The target is a putative pre-16S rRNA nuclease from Pseudomonadota: MSNVIGFDYGECRIGVAIGVPSAGTASPLTTLVVPSSGTPWDKIDQIIGQWHPDALVVGRVEHHTQDQGRIKQHVRNFCKALQRRYRLPVETVDESFSSARAYALLKDMRARGQRRKIRKTDIDKAAAAIILQSWFACHDGLPAERGTS

The starting design is a 74-residue minibinder: SDEVDELVDLVLEARSSLRIQIIMRMIYDANGGNLEKAKKVYERMREKLKERGASPEKIRELEEAYEIVVKYVQ

The two are predicted to dock like this:
């Protein structure tokens, strides 16, 4: 398994990250704007075609205190659409700020970003990268089992 | 413009607790990894959220995000 794409799904914007499970690294990639016409599948097609991921990961919405039913259903629909469109494994993970690599990732982003403001798009793609780091933490050792044959 | 007001806007617009956690971590970094400076920014943000009538839940999400920063810098 060479590449994985992570998504932080939102109704207005989708954060995207690229990860390498064997190296345990995740990098923010981009933020996609969601137009009124719906999910920008043409742009997601370009990303999938460029990176050729072996699996897709989407952040799971938990602790729902507002329009939770709606966003939860939209995330579920997005996962199903990804699966149907690309015929790739699609997994969800709980979002957590739980690893030294996620911590280092954010520090590295700030070091590269020069002197600048915190922007929504930076937050979106950072969230996607942290979602991938959470997925790696849940799957530690899995590539070793599958890679022995 | 007041930079704290812009940060409060980001928190109010955040669609998940993870985003608020990322915002708070970025605030810590922007203050040179100085927790006391970050705490002062956090306290001002919390006060402004209350002034703007933010829900108790949103305020709690910011409080939890700050506690996560404290946890990871120990």

The binder lays its second helix across target residues Tyr103, Leu106, Ile123, Ala126, Ala127 and Ile130. Its first helix meets the target's Lys117, Ile118 and Lys120, its fourth reaches Phe97 and Tyr103, and its arginines pair with the target's Asp8 and Asp124. All structures and binding outcomes here are computed, and none is measured.

Each variant is built on and compared with the reference, the best design so far. Changed residues always belong to the binder, and the residues they touch belong to the target.

Binder Leu18 packs against target Glu95, Ala127 and Ile130, and binder Arg25 against Tyr103 and Leu106. Is L18N+R25P a predicted upgrade or downgrade?

Result: A large downgrade. The binder shifts, Asn18 loses Ala127 and Pro25 loses Tyr103. A polar amide on a greasy patch and a proline within a helix could each be responsible.

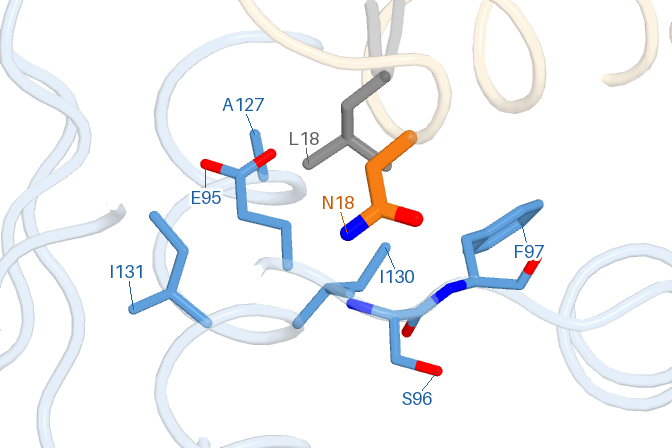
L18N near target Glu95, Ala127 and Ile130, with the old side chain gray, the new one orange and target residues blue. These views use one predicted model apiece and draw its polar contacts as dashes; a bond that most other predictions lack is treated as absent in the text.

Binder Tyr72 hydrogen-bonds to the backbone of target Ser98 and, like binder Val73, rests on Tyr103. Were the binder to carry Y72F+V73A, how would it fare?

Result: Likely on par with the reference, which stays. In a shifted pose, Phe72 keeps Tyr103 but loses the hydrogen bond, and Ala73 has no steady partner. The lost contacts seem dispensable.

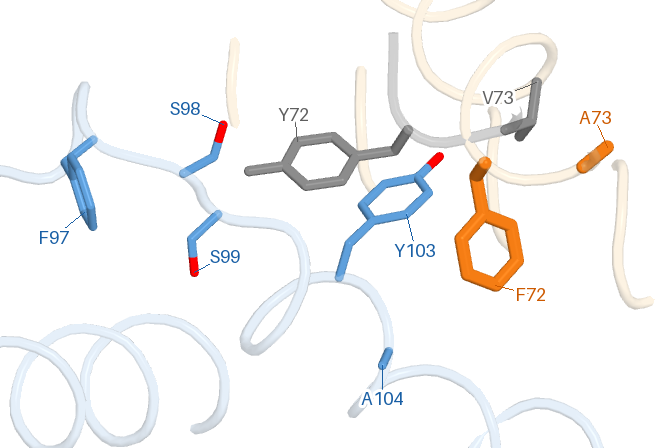
Y72F+V73A beside target Ser98 and Tyr103.

Binder Met26 lies against target Ile118, Asp122 and Ile123, while binder Glu57 hydrogen-bonds to Thr65. Which predicted bin fits M26V+E57N: stronger binder, weaker binder or no change?

Result: Weaker binder. Val26 misses Asp122, Asn57 has no lasting contact, and the first helix loses some of its grip. Valine may be too short here, though the lost hydrogen bond could also count.

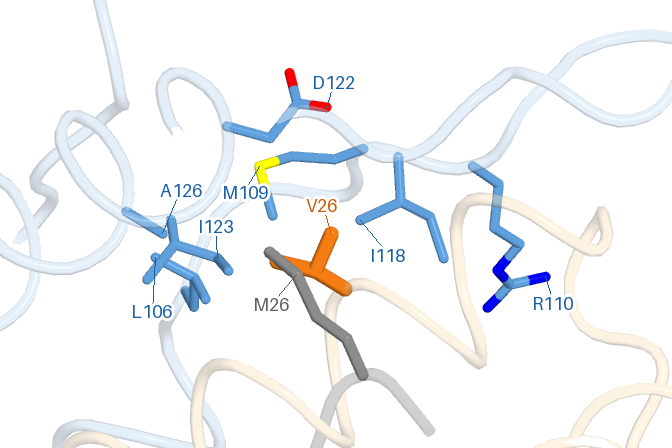
M26V with target Ile118, Asp122 and Ile123.

In a binder loop, Arg15 forms a salt bridge with target Asp8, and Ser16 grazes Glu95. How does R15M+S16H fare in the prediction?

Result: It fares worse. Met15 only brushes Gln68 and Ile71, and His16 still just grazes Glu95. Leaving Asp8 without this polar partner is a plausible cost.

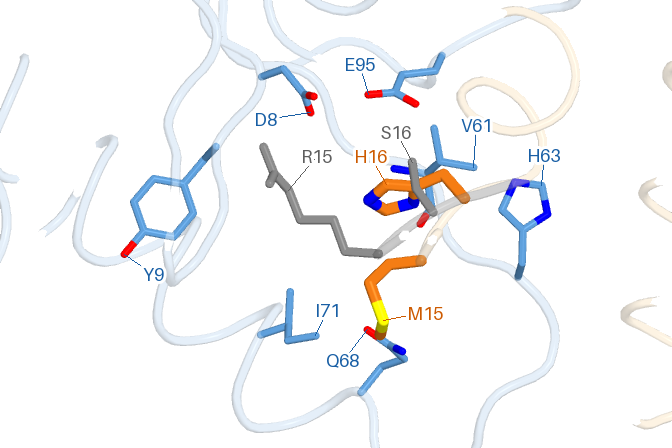
R15M+S16H near target Asp8, Gln68, Ile71 and Glu95.

The next variant changes both Arg15, the partner of target Asp8, and Met26, which lies on Ile118, Asp122 and Ile123. What's the computed binding verdict on R15T+M26L?

Result: Unfavorable, with weaker binding predicted. Thr15 scarcely reaches His63, and Leu26 keeps only Ile118. Both side chains are shorter than those they replace, and either loss of reach might explain it.

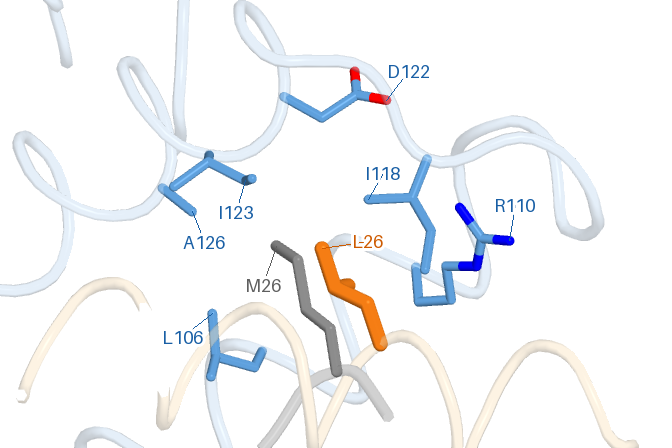
M26L with target Ile118, Asp122 and Ile123.

Binder Leu18 sits on target Glu95, Ala127 and Ile130, and binder Ile68 on Phe97. Would you expect L18F+I68E to loosen the binder's hold?

Result: No, it is predicted to tighten it, and this becomes the reference. Phe18 adds Ser96, Phe97 and Ile131 to the leucine's contacts. Glu68 only skims Tyr103, while binder Ile22 now meets Phe97. Fuller packing around Phe97 may help, but neither change can be credited alone.

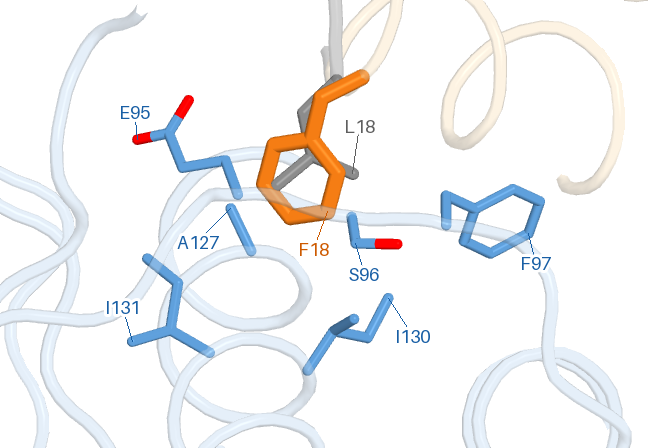
L18F among target Glu95, Phe97, Ala127, Ile130 and Ile131.

Binder Gln21 now packs against target Phe97, and Glu68 lies just within reach of Tyr103. For modelled binding, is Q21F+E68L an upgrade or a downgrade?

Result: A steep downgrade. Phe21 lands on Leu106 and Leu68 on Tyr103, but the binder moves, and its Ile22 and Arg25 both lose Phe97. The added hydrophobic bulk appears to disrupt existing packing.

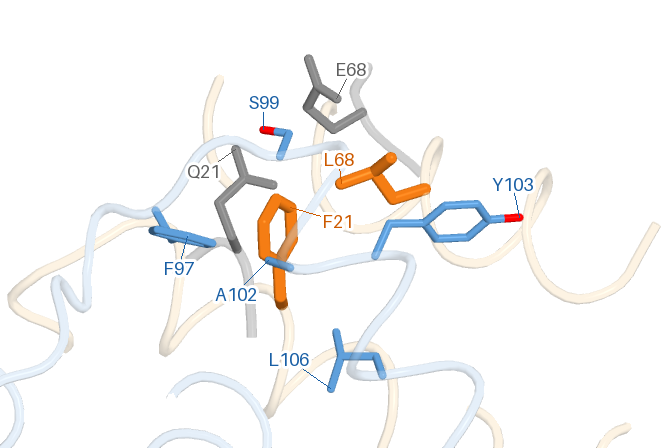
Q21F+E68L near target Phe97, Tyr103 and Leu106.

Binder Glu13 makes a salt bridge with target Lys120, and Ser16 lightly touches Glu95. How would a binder carrying E13R+S16A fare?

Result: Likely worse than the reference. Arg13 finds no steady partner, and Ala16 remains marginal. The pose shifts, giving binder Arg15 salt bridges to Asp8 and Glu95 but costing Arg19 its bridge to Asp124. Placing a positive charge near Lys120 is the likelier problem.

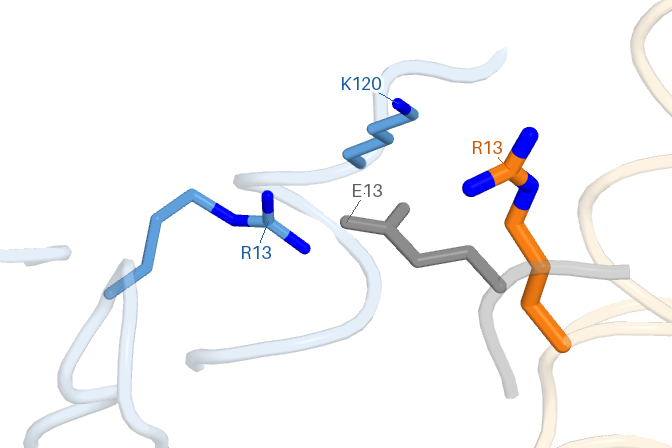
E13R beside target Arg13 and Lys120.

Binder Ala30 makes only glancing contact with target Arg110 and Ile118. Would you sort A30K as a stronger binder, a weaker binder or no change?

Result: No change is predicted, so the alanine stays. Lys30 packs against Ile118, but this rim contact seems to add little, perhaps because the surroundings are also positive.

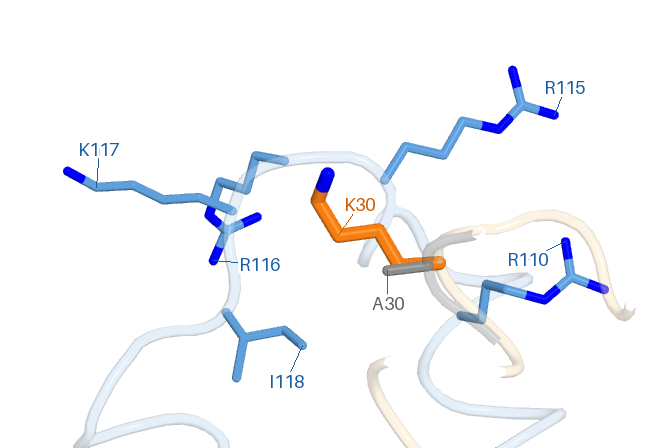
A30K near target Arg110 and Ile118.

Binder Ile22 nestles among target Phe97, Leu106, Ile123, Ala127 and Ile130. How, briefly, does I22F compare with the reference?

Result: It fares far worse in the prediction. Phe22 keeps these neighbors and adds Ala126, yet the binder shifts and its Phe18 loses Ala127 and Ile131. The ring probably overfills the space, so touching more residues need not mean fitting better.

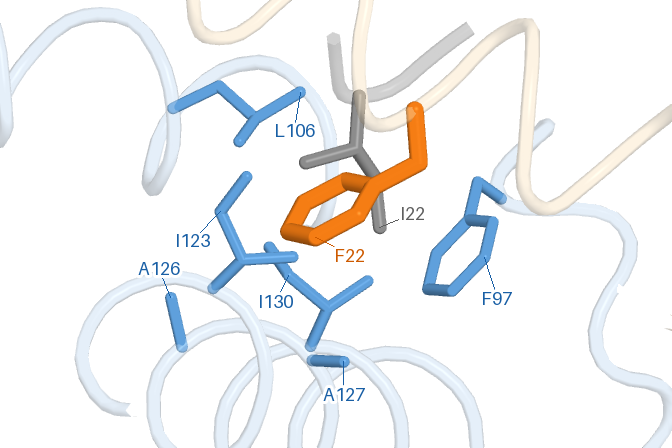
I22F among target Phe97, Leu106, Ile123, Ala126, Ala127 and Ile130.

Binder Arg15 currently rests on target Ile71. Binder Arg19 bridges Asp8 and Asp124, close to the like charge of target Arg13. What's the verdict on R15F+R19M?

Result: Strongly unfavorable, with much weaker binding predicted. The binder cannot be placed reliably, so its new contacts are unknown. Neither new side chain is a good hydrogen-bond donor, which likely leaves the aspartates unsatisfied.

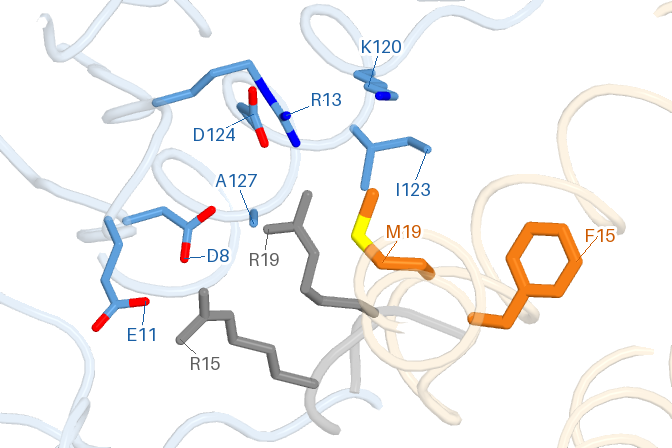
R15F+R19M laid onto the earlier design's pose, near target Asp8, Arg13 and Asp124.

On the binder's first helix, Leu7 touches target Ile118, and Leu10 packs against Ile118, Lys120 and Ile123. Would you expect L7Y+L10A to loosen the hold?

Result: Yes, the modelled hold loosens. Tyr7 keeps Ile118, but Ala10 hardly reaches Lys120 or Ile123, and binder Glu6 loses its salt bridge to Lys117. The gap left by Leu10 is a likely contributor.

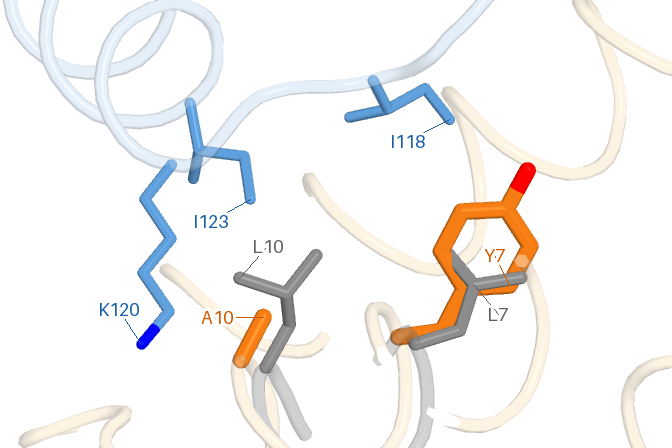
L7Y+L10A with target Ile118, Lys120 and Ile123.

Binder Asp29 lies against target Arg110, and Val69 grazes Tyr103. Is D29Q+V69W a computed upgrade or downgrade?

Result: A downgrade. Gln29 touches both Lys107 and Arg110, while Trp69 makes no steady contact. Removing a negative charge beside two basic residues may hurt, as may accommodating the large tryptophan.

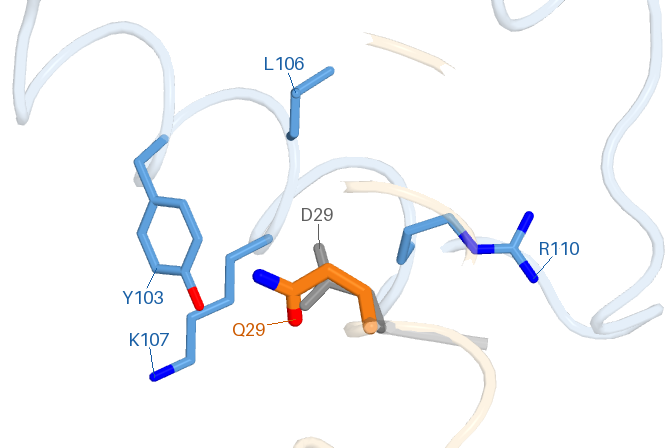
D29Q beside target Lys107 and Arg110.

Binder Arg19, early in the second helix, pairs with target Asp8 and Asp124. How would the binder fare with R19P?

Result: Likely far worse than the reference, and no dependable pose emerges. Proline offers the aspartates no hydrogen bonds and may also distort the helix.

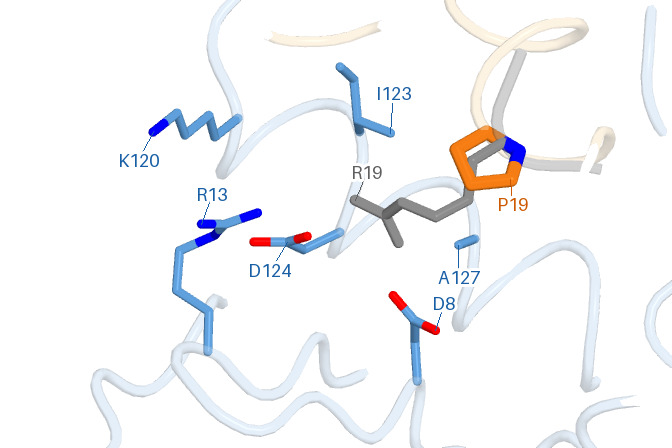
R19P laid onto the earlier design's pose, near target Asp8 and Asp124.

Binder Arg25 stretches over target Phe97, Tyr103 and Leu106. Does R25F belong under stronger binder, weaker binder or no change?

Result: Stronger binder, by prediction, and it is carried forward. Phe25 packs against Phe97, Ser99 and Tyr103, while binder Asp29 gains contact with Tyr103 and a salt bridge to Arg110. This lone change suggests that the aromatic patch prefers a ring to a charged chain.

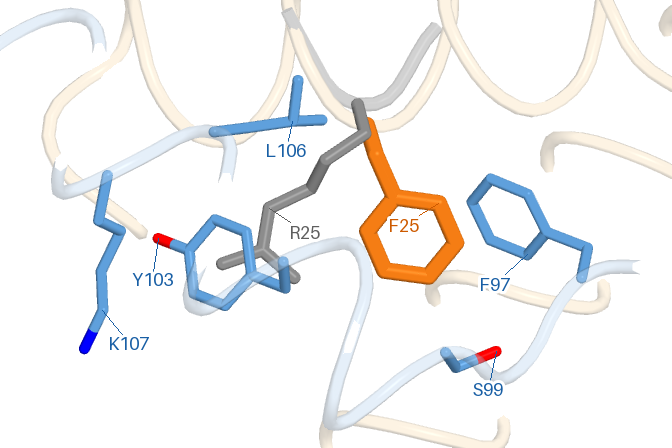
R25F with target Phe97, Ser99 and Tyr103.

Binder Arg15 now pairs with target Asp8 and hydrogen-bonds to the Tyr9 backbone. Arg19 still bridges Asp8 and Asp124 near target Arg13. Could you say how R15H+R19Q fares?

Result: It fares better in the prediction and becomes the reference. His15 hydrogen-bonds to Asp8 and packs against Tyr9 and Gly10. Gln19 hydrogen-bonds to both aspartates and touches Ile123. Together they probably satisfy the acids while avoiding repulsion from target Arg13.

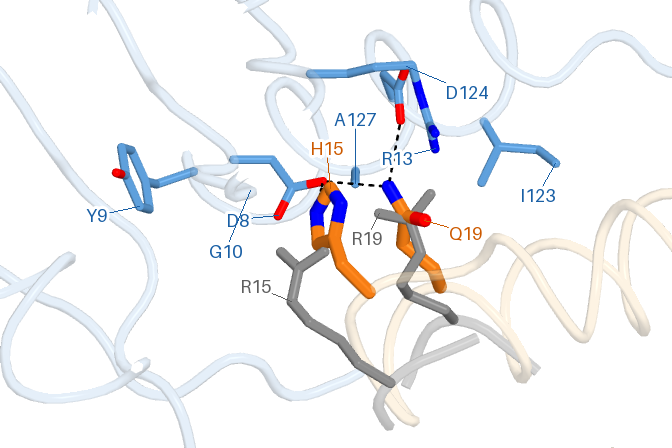
R15H+R19Q with target Asp8, Tyr9, Gly10, Arg13 and Asp124.

Binder Leu7 now just brushes target Ile118, while Ile22 contacts Phe97, Leu106, Ala126, Ala127 and Ile130. What's the binding verdict on L7F+I22L?

Result: Unfavorable, with weaker binding expected. The binder adopts a different pose altogether, with Phe7 on Val20, Thr25, Ala26 and Ser27, and Leu22 on Pro28. The original site may depend on isoleucine's shape, although Phe7 could also drive the move.

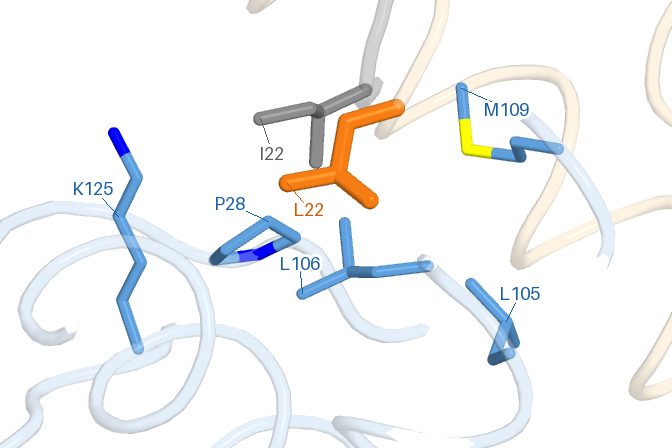
I22L near target Pro28, with the old binder laid onto the new pose.

Binder Phe18 covers target Glu95, Phe97, Ala127, Ile130 and Ile131, and Glu57 hydrogen-bonds to Thr65. Would you expect F18L+E57R to loosen the hold?

Result: No, the predicted hold is about the same, and the reference stays. Leu18 reaches the same partners as the ring, and Arg57 trades Thr65 for Gln68. Unless the changes offset each other, either hydrophobic residue serves at position 18, and the Thr65 bond is optional.

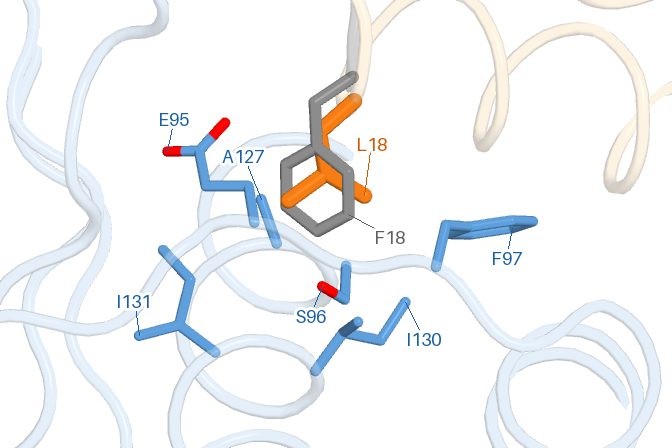
F18L among target Glu95, Phe97, Ala127, Ile130 and Ile131.

Binder Phe25 rests on target Phe97, Ser99 and Tyr103, and Met26 on Leu106, Ile118, Asp122 and Ile123. Is F25V+M26T a predicted upgrade or downgrade?

Result: A downgrade. Val25 still finds Phe97 and Tyr103, plus Ala102 and Leu106, but Thr26 retains only Ile118, and binder Leu10 slips off Ile118 and Ile123. Small side chains branched next to the backbone probably fill less space and suit a helix less well.

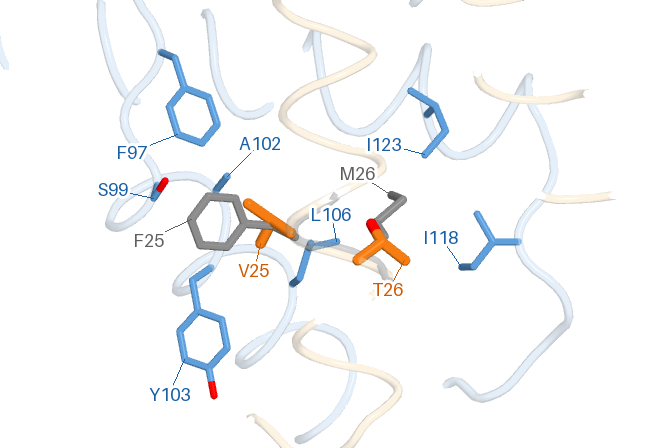
F25V+M26T with target Phe97, Tyr103, Leu106, Ile118 and Ile123.

The best design overall carries R15H+L18F+R19Q+R25F+I68E. It has a confidently modelled interface and is predicted to bind far better than the start: SDEVDELVDLVLEAHSSFQIQIIMFMIYDANGGNLEKAKKVYERMREKLKERGASPEKIRELEEAYEEVVKYVQ

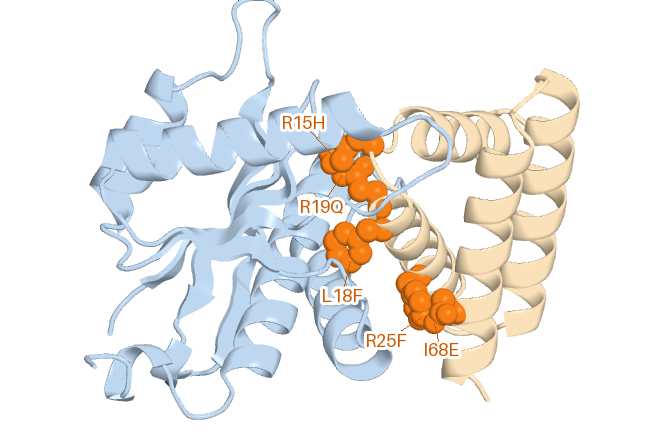
The final complex, with the target pale blue, the binder pale orange and side chains that differ from the start as orange spheres.

The predictions favor a hydrophobic face on the binder's second helix: phenylalanine or leucine at 18 over target Ala127 and Ile130, isoleucine at 22 beside it, and an aromatic ring at 25 against Phe97 and Tyr103. Met26 and Leu10 cover target Ile118 and Ile123, and every variant that shortens either does worse, though always alongside another change.

At target Asp8 and Asp124, the predictions favor hydrogen-bond donors, with His15 and Gln19 together outdoing two arginines. The binder's acidic Glu6, Glu13 and Asp29 appear well matched to target Lys117, Lys120, Lys107 and Arg110. Binder positions 30, 57, 72 and 73 look more tolerant.

The computed outcomes argue against proline in the second helix, a bulky ring at 22, the hydrophobic pair tried at 21 and 68, nonpolar replacements facing the aspartates, and a positive charge facing target Lys120.